An arginine on a helix of the target, a two-domain glycosyltransferase from Gammaproteobacteria, meets an aspartate, a leucine and a phenylalanine from the antibody Fv studied here. Every structure and outcome that follows is a computed prediction, with nothing measured at the bench.

Target: MSNRLSVVMIAKNAADLLPDCLGSVSWADEIIVLDSGSTDNTVELARGLGAQVYTHTDWRGYGIQRQRAQDYATGDWVFDDRYR

Starting Fv: VH: QVQLVQSGAEVKKPGASVKVSCKASGYTFTSHLMHWVRQAPGQGLEWMGTIIPSTGLTNYAQKFQGRVSMTRDTSTSTVYMELSSLRYEDTAVYYCARDLGTKRSGSISPYFNALDYWGQGTLVTVSS VL: QSVLTQPASVSGSPGQSITISCTGTSSKILKNKPVSWYQQHPGKAPKLMIYENSKRPSGVSSRFSGSKSGNTASLTISGLQAEDEADYYCFSLVGFRTEVFGGGTKLTVL

This is the structural model for those sequences.
């Protein structure tokens, strides 16, 4: 029986916020961070704090980026965290 | 050339702590994550945790939460792993290993979960 | 027990090809997860052979290849040589803050 929860979030240049954001959803079984082309430490922090990170720099709107992030999720339930 | 040089073998009693060091050279120390991995005699590899050298933030395997502490000193390019309340089953070779991915990955995708350079290993023996 | 299952041992003759599998114990554990592979000779530190499922680091022989289909990653060694006799481990981030090695596979070259 599996009731795994995935949290997905879109991020760009969110290094200052990311530790707190990941902490607030640390109960999730899986956290997907979709990086939209960060130039700060966003990707390093997300990887180092245990999230799965994917980069898509061809921005085509929040809806498309959100769908890209959700496509990586493997949980039975997916929570879309709108924090940066 | 990248090198990770670890401190020497240790013998400890149950209940003690051990602190293993790993000095990095040949690359920009703060540009790569560092992992600690152990291997008990005759057993497989076991991931213990990750430290972000630029910030000192850590991510520990649940099994070690509360007993492990990972720190770094950027002035000497050295990471440390301290394991407390040692038990006989903590007897293992402890490795530091560098993550292939770099912190400045803008349009270049970082390599995830790839440990490209390893220290020589530090044998920690827990015996009475 | 690891959530990544590998056969305990595999064997092959010089010149043959062999494949080592790494399968999640639940059906989605490795889906969309990058997998890396390590070779370890006795008494030595592990060596990275494959990363991101199928990429080879510089200096690794093209006899080593990797692939992944759904929940199973595979390491294939072609043109098997005596020096390939070693232990092999897969590794992945399988969940939040959950990085794991497979249990390991002993390769014997007969």
């Amino acid at each position: 029986m599996s009731n795994r929860l995935s949290v997905v979030m879109i991020a760009k240049n969110a290094a200052d916020l990311l530790p707190d954001c990941l902490g607030s959803v640390s109960w999730a079984d899986e956290i997907i961070v979709l990086d939209s082309g960060s130039t700060d430490n966003t990707v390093e922090l997300a990887r180092g704090l245990g999230a799965q990170v994917y980069t898509h720099t061809d921005w085509r709107g929040y809806g498309i980026q959100r769908q890209r992030a959700q496509d990586y999720a493997t949980g039975d339930w997916v929570f879309d965290d709108r924090y940066r | 050339q990248v090198q990770l040089v670890q401190s020497g073998a240790e013998v400890k009693k149950p209940g003690a702590s051990v602190k293993v060091s790993c000095k990095a050279s040949g690359y920009t120390f703060t540009s790569h994550l560092m992992h600690w991995v152990r291997q008990a005699p005759g057993q497989g590899l076991e991931w213990m945790g990750t430290i972000i050298p630029s910030t000192g933030l850590t991510n520990y395997a649940q099994k070690f939460q509360g007993r492990v502490s990972m720190t770094r000193d950027t002035s000497t390019s050295t990471v440390y792993m301290e394991l407390s309340s040692l038990r006989y089953e903590d007897t293992a070779v402890y490795y530091c290993a560098r993550d292939l991915g770099t912190k400045r990955s803008g349009s270049i995708s970082p390599y995830f979960n790839a440990l490209d350079y390893w220290g020589q290993g530090t044998l920690v023996t827990v015996s009475s | 027990q690891s959530v990544l299952t590998q056969p305990a041992s595999v064997s092959g003759s010089p010149g043959q090809s062999i494949t080592i599998s790494c399968t999640g114990t639940s059906s989605k554990i490795l889906k969309n997860k990058p997998v890396s592979w390590y070779q370890q000779h006795p008494g030595k530190a592990p060596k990275l052979m494959i990363y991101e499922n199928s990429k080879r680091p510089s200096g690794v022989s093209s006899r080593f290849s990797g692939s992944k289909s759904g929940n199973t990653a595979s390491l294939t060694i072609s043109g098997l040589q005596a020096e390939d006799e070693a232990d092999y481990y897969c590794f992945s981030l399988v969940g939040f803050r959950t990085e794991v090695f497979g249990g390991g596979t002993k390769l014997t070259v007969l």

HC and LC mark the antibody's heavy and light chains, each numbered sequentially, and residues without either label belong to the target. That arginine, Arg47, forms a salt bridge with HC Asp99. On a neighbouring strand, Glu30 pairs with LC Lys33.

Round 1 tries HC L33Y, which is predicted to be harmful. The CDR-H1 leucine rests against Arg47 and Gly48. A tyrosine may be too bulky so near the helix, though the variant has no reliable pose to confirm it.

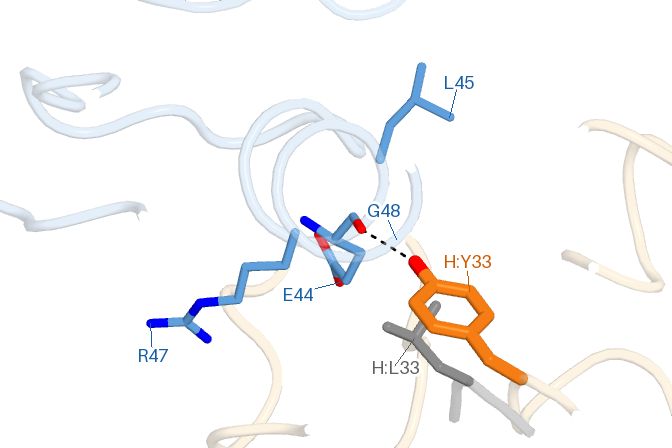
HC L33Y beside Glu44, Arg47 and Gly48, with the old side chain gray, the new one orange and target residues blue. Throughout, dashed lines are the polar contacts of just the one model drawn; the description keeps to bonds found in a majority of the models.

Round 2 pairs HC I52V with LC F96L and ranks far lower than the start. HC Ile52 covers Glu44, Leu45 and Gly48, while LC Phe96 nestles among Ser26, Glu30, Ile31, Gly50 and Ala51. Both replacements are smaller and plausibly leave gaps, but the pose is uncertain and neither is tested alone.

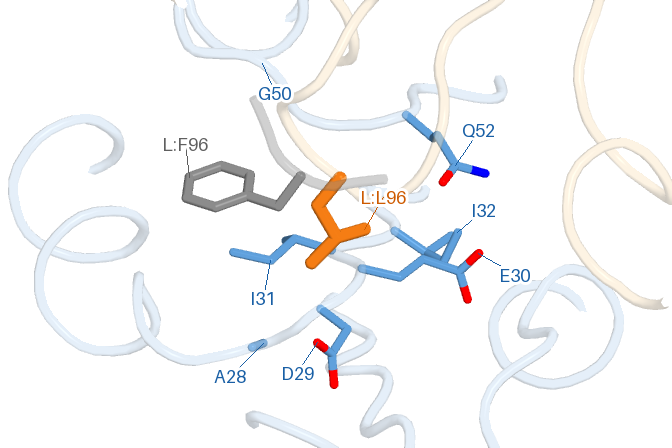
LC F96L overlaid on the earlier pose, near Glu30, Ile31 and Gly50.

In round 3, LC L93N leaves predicted binding about the same. Packing against Gly50 and Gln52 gives way to a backbone hydrogen bond with Gln52, and two lysines elsewhere lose contact. The new bond may offset those losses, but the mutation is not kept.

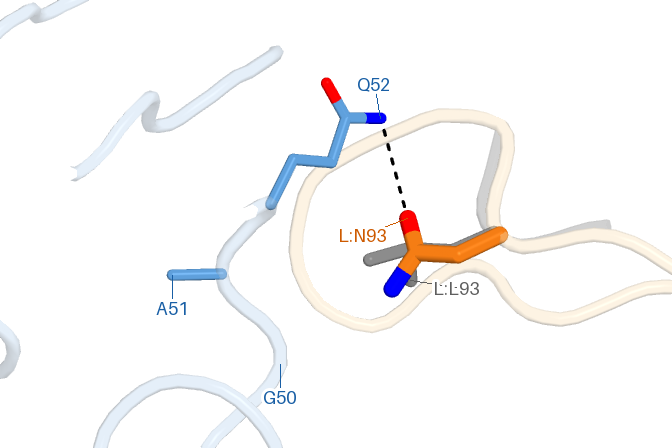
LC L93N with Gly50, Ala51 and Gln52.

Round 4 makes LC K33Y, and predicted binding is far weaker. The CDR-L1 lysine pairs with Glu30 and lies against Gln52. The variant cannot be placed reliably, but a neutral tyrosine cannot form that salt bridge, which is the likely cost.

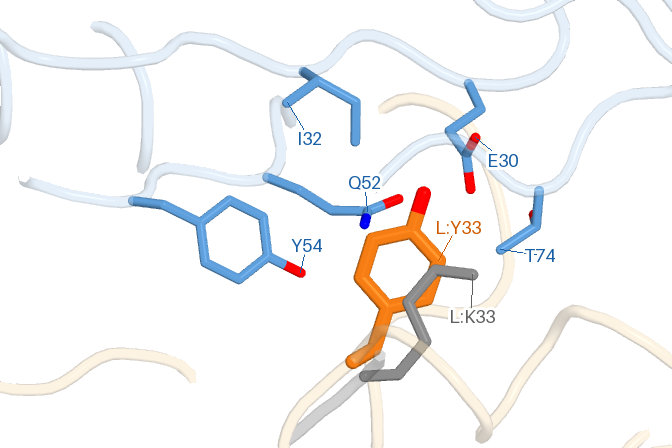
LC K33Y overlaid on the earlier pose, near Glu30, Gln52 and Tyr54.

Round 5 combines HC K103T, HC S105V and LC K33L, and comes out far behind in the prediction. Originally, HC Lys103 leans on Glu44 and HC Ser105 grazes Val43; the new contacts are uncertain. Removing Glu30's charged partner is again a suspect, though the other mutations could contribute.

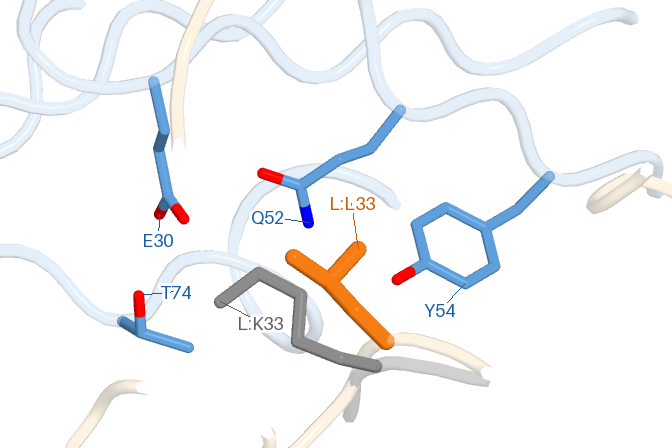
LC K33L with Glu30, Gln52 and Tyr54.

Round 6, HC L57D with HC T58S, is predicted to be harmless but brings no gain. Both CDR-H2 residues start with only glancing contacts. The aspartate settles against Leu45 and the serine still brushes Leu49, suggesting a tolerant rim. The start remains the running best.

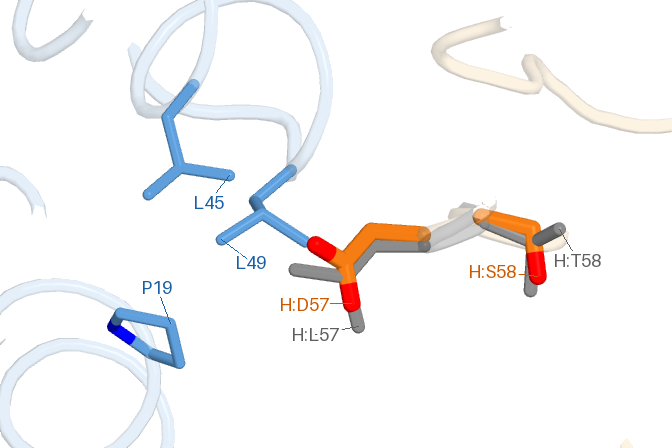
HC L57D and HC T58S near Pro19, Leu45 and Leu49.

Round 7 brings HC S54Y, HC D99N and LC V94R, and scores far below the running best. HC Ser54 originally hydrogen-bonds to Glu44, HC Asp99 pairs with Arg47, and LC Val94 skims Arg4. With no dependable new pose, crowding, a lost salt bridge and repulsion between arginines all remain possible.

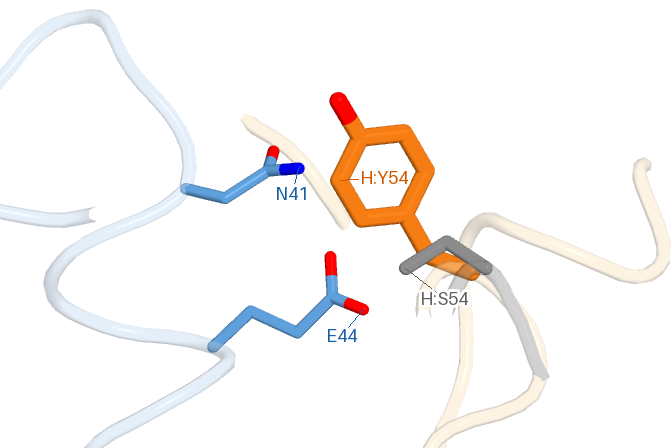
HC S54Y overlaid on the earlier pose, beside Asn41 and Glu44.

Round 8 introduces HC Y111H and LC G95A, and predicted binding is far stronger. Where the tyrosine only grazes Arg47, HC His111 fits among Val43, Arg47, Val53, Tyr54 and Thr55, hydrogen-bonding to Thr55 and pairing backbones with Val53. HC Ser107 and HC Ser109 add backbone bonds to Thr57 and Thr55, and HC Ile108 meets His56.

The smaller ring may let CDR-H3 lie along the target's strand as if extending a sheet. LC Ala95 makes only faint contact, but its share cannot be separated. Both mutations carry forward.

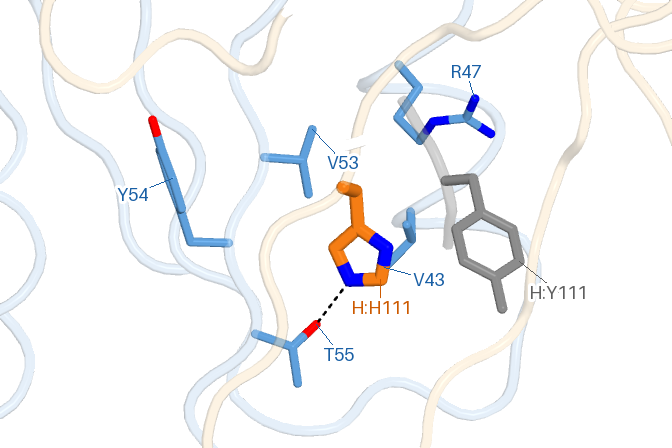
HC Y111H among Val43, Arg47, Val53, Tyr54 and Thr55, with the old binder overlaid on the new pose.

Round 9 adds HC T102P, which ranks higher and is kept. The threonine has no consistent contact, whereas proline sits against Val43. Nearby, HC Arg104 gains a salt bridge to Asp35 and a hydrogen bond to the Ser38 backbone, although HC Phe112 loses a backbone bond to Arg47. Proline restricts backbone rotation and may steady the loop.

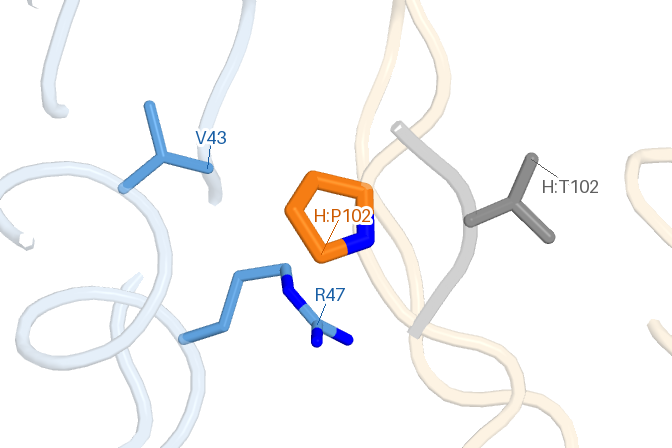
HC T102P with Val43 and Arg47.

In round 10, HC S107P, HC N113P and LC I29L together come out ahead in the prediction. HC Pro107 retains the backbone bond to Thr57. HC Pro113 gives up a hydrogen bond to Arg47, while HC His111 gains one, and LC position 29 still has no steady contact. A stiffer CDR-H3 is a plausible reason, since the contacts explain little. All three join the running best.

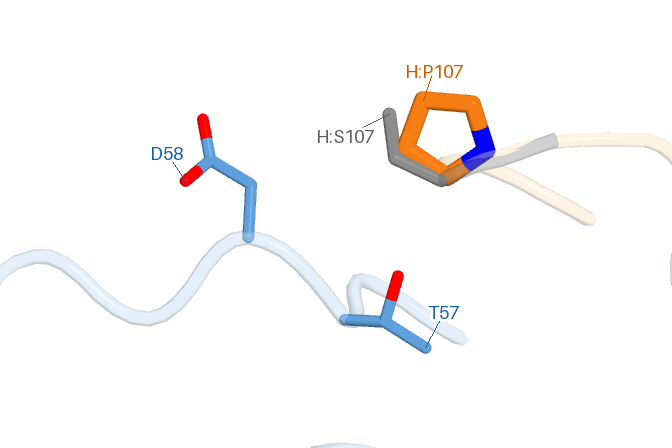
HC S107P beside Thr57 and Asp58.

Round 11 tests HC I108L, LC K28D and LC F96W, and scores about level. The leucine still meets His56, while the aspartate nearly loses Thr74. The tryptophan additionally reaches Leu22 and Leu49 and hydrogen-bonds to the Ser26 backbone. A larger ring seems to fit, but the set is not adopted.

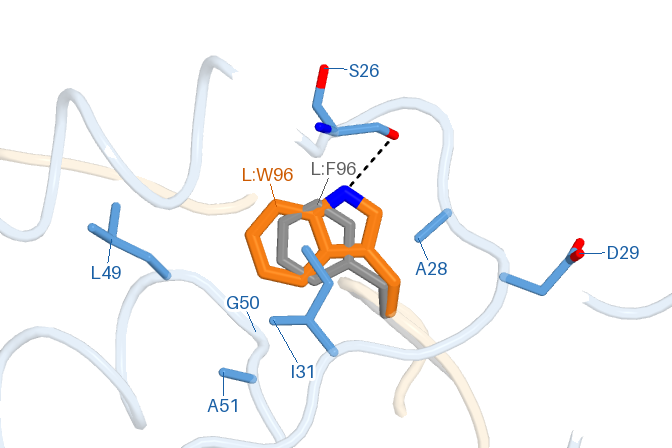
LC F96W among Ser26, Ile31, Leu49 and Gly50.

Round 12 groups HC G101N, LC L93F and LC F96Y, and ranks lower. The asparagine brushes Glu44 and Arg47, and LC Phe93 adds Ala51, but LC Tyr96 loses Glu30 and Ala51. HC Pro102 also leaves Val43. Either a disturbed CDR-H3 or poorer CDR-L3 packing could be responsible.

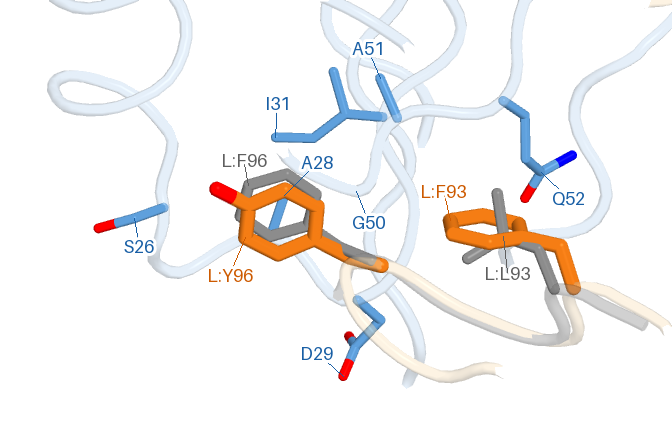
LC F96Y and LC L93F near Ile31, Gly50, Ala51 and Gln52.

With HC D99F and HC F112L in round 13, predicted binding is much weaker. HC Phe99 touches Arg47 but cannot balance its charge, and HC Leu112 abandons Gln52 and Tyr54. HC His111 also stops packing against Arg47. LC Glu99 picks up a salt bridge to that arginine, apparently too little to compensate.

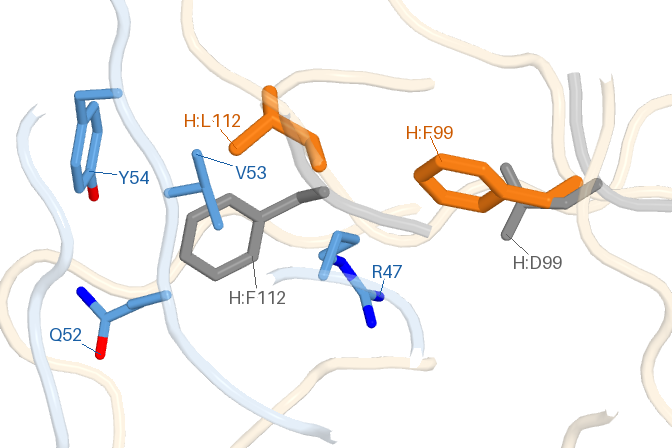
HC F112L and HC D99F with Arg47, Gln52 and Tyr54.

Round 14 makes HC T50S, HC I52V and HC R104K, with no real change in rank, so the running best stands. The serine loses a faint touch on Gly48, and the valine keeps Gly48 while trading Leu45 and Leu49 for Glu44. The lysine holds none of the arginine's contacts, suggesting that the Asp35 salt bridge is dispensable.

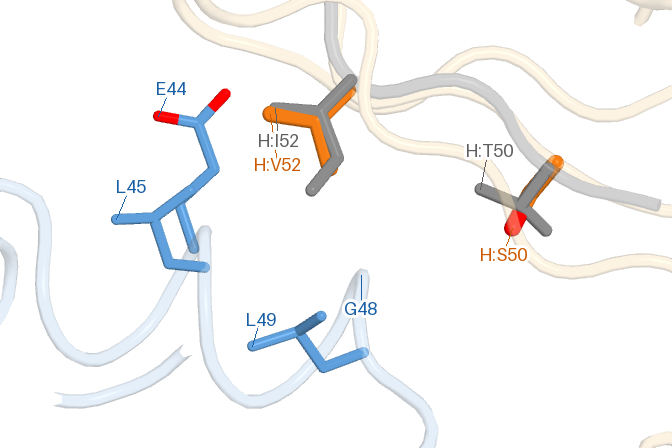
HC I52V and HC T50S near Glu44, Leu45, Gly48 and Leu49.

Round 15, HC T30P with HC T50I, is predicted to be neutral and is not retained. The proline skims Glu44 just as threonine does. The isoleucine presses against Gly48, but HC Leu33 loses that same residue and HC Asn59 loses Leu49, so packing seems merely redistributed.

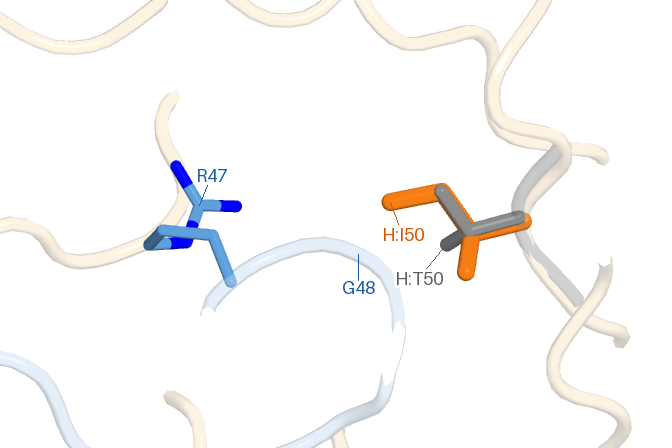
HC T50I beside Arg47 and Gly48.

The best design overall comes from round 10. It carries HC T102P, S107P, Y111H and N113P plus LC I29L and G95A, has a confidently modelled interface, and ranks far above the start.

Final Fv: VH: QVQLVQSGAEVKKPGASVKVSCKASGYTFTSHLMHWVRQAPGQGLEWMGTIIPSTGLTNYAQKFQGRVSMTRDTSTSTVYMELSSLRYEDTAVYYCARDLGPKRSGPISPHFPALDYWGQGTLVTVSS VL: QSVLTQPASVSGSPGQSITISCTGTSSKLLKNKPVSWYQQHPGKAPKLMIYENSKRPSGVSSRFSGSKSGNTASLTISGLQAEDEADYYCFSLVAFRTEVFGGGTKLTVL

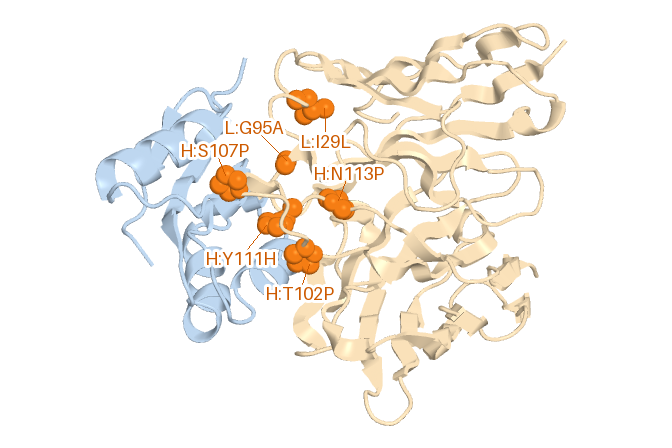
The final complex, with the target pale blue, the binder pale orange and mutated side chains as orange spheres.

The predictions favor a CDR-H3 that pairs its backbone with Val53, Thr55 and Thr57, with histidine at HC 111 between helix and strand. Proline at HC 102 is the only gain isolated to one mutation; the histidine and the prolines at HC 107 and 113 arrive in favorable groups.

They also favor complementary charges, with HC Asp99 facing Arg47 and LC Lys33 facing Glu30, the latter supported by a single mutation. Around these, the preferred packing uses leucine at HC 33, phenylalanine at HC 112, and phenylalanine or tryptophan at LC 96. Since HC I52V is tolerated in round 14, LC F96L is the likelier culprit in round 2.

HC 50, 57 and 104 appear to allow variation. The predictions argue against tyrosine at HC 33, against neutralizing the partners of Arg47 and Glu30 and, more tentatively, against trading the aromatic rings at HC 112 and LC 96 for leucine.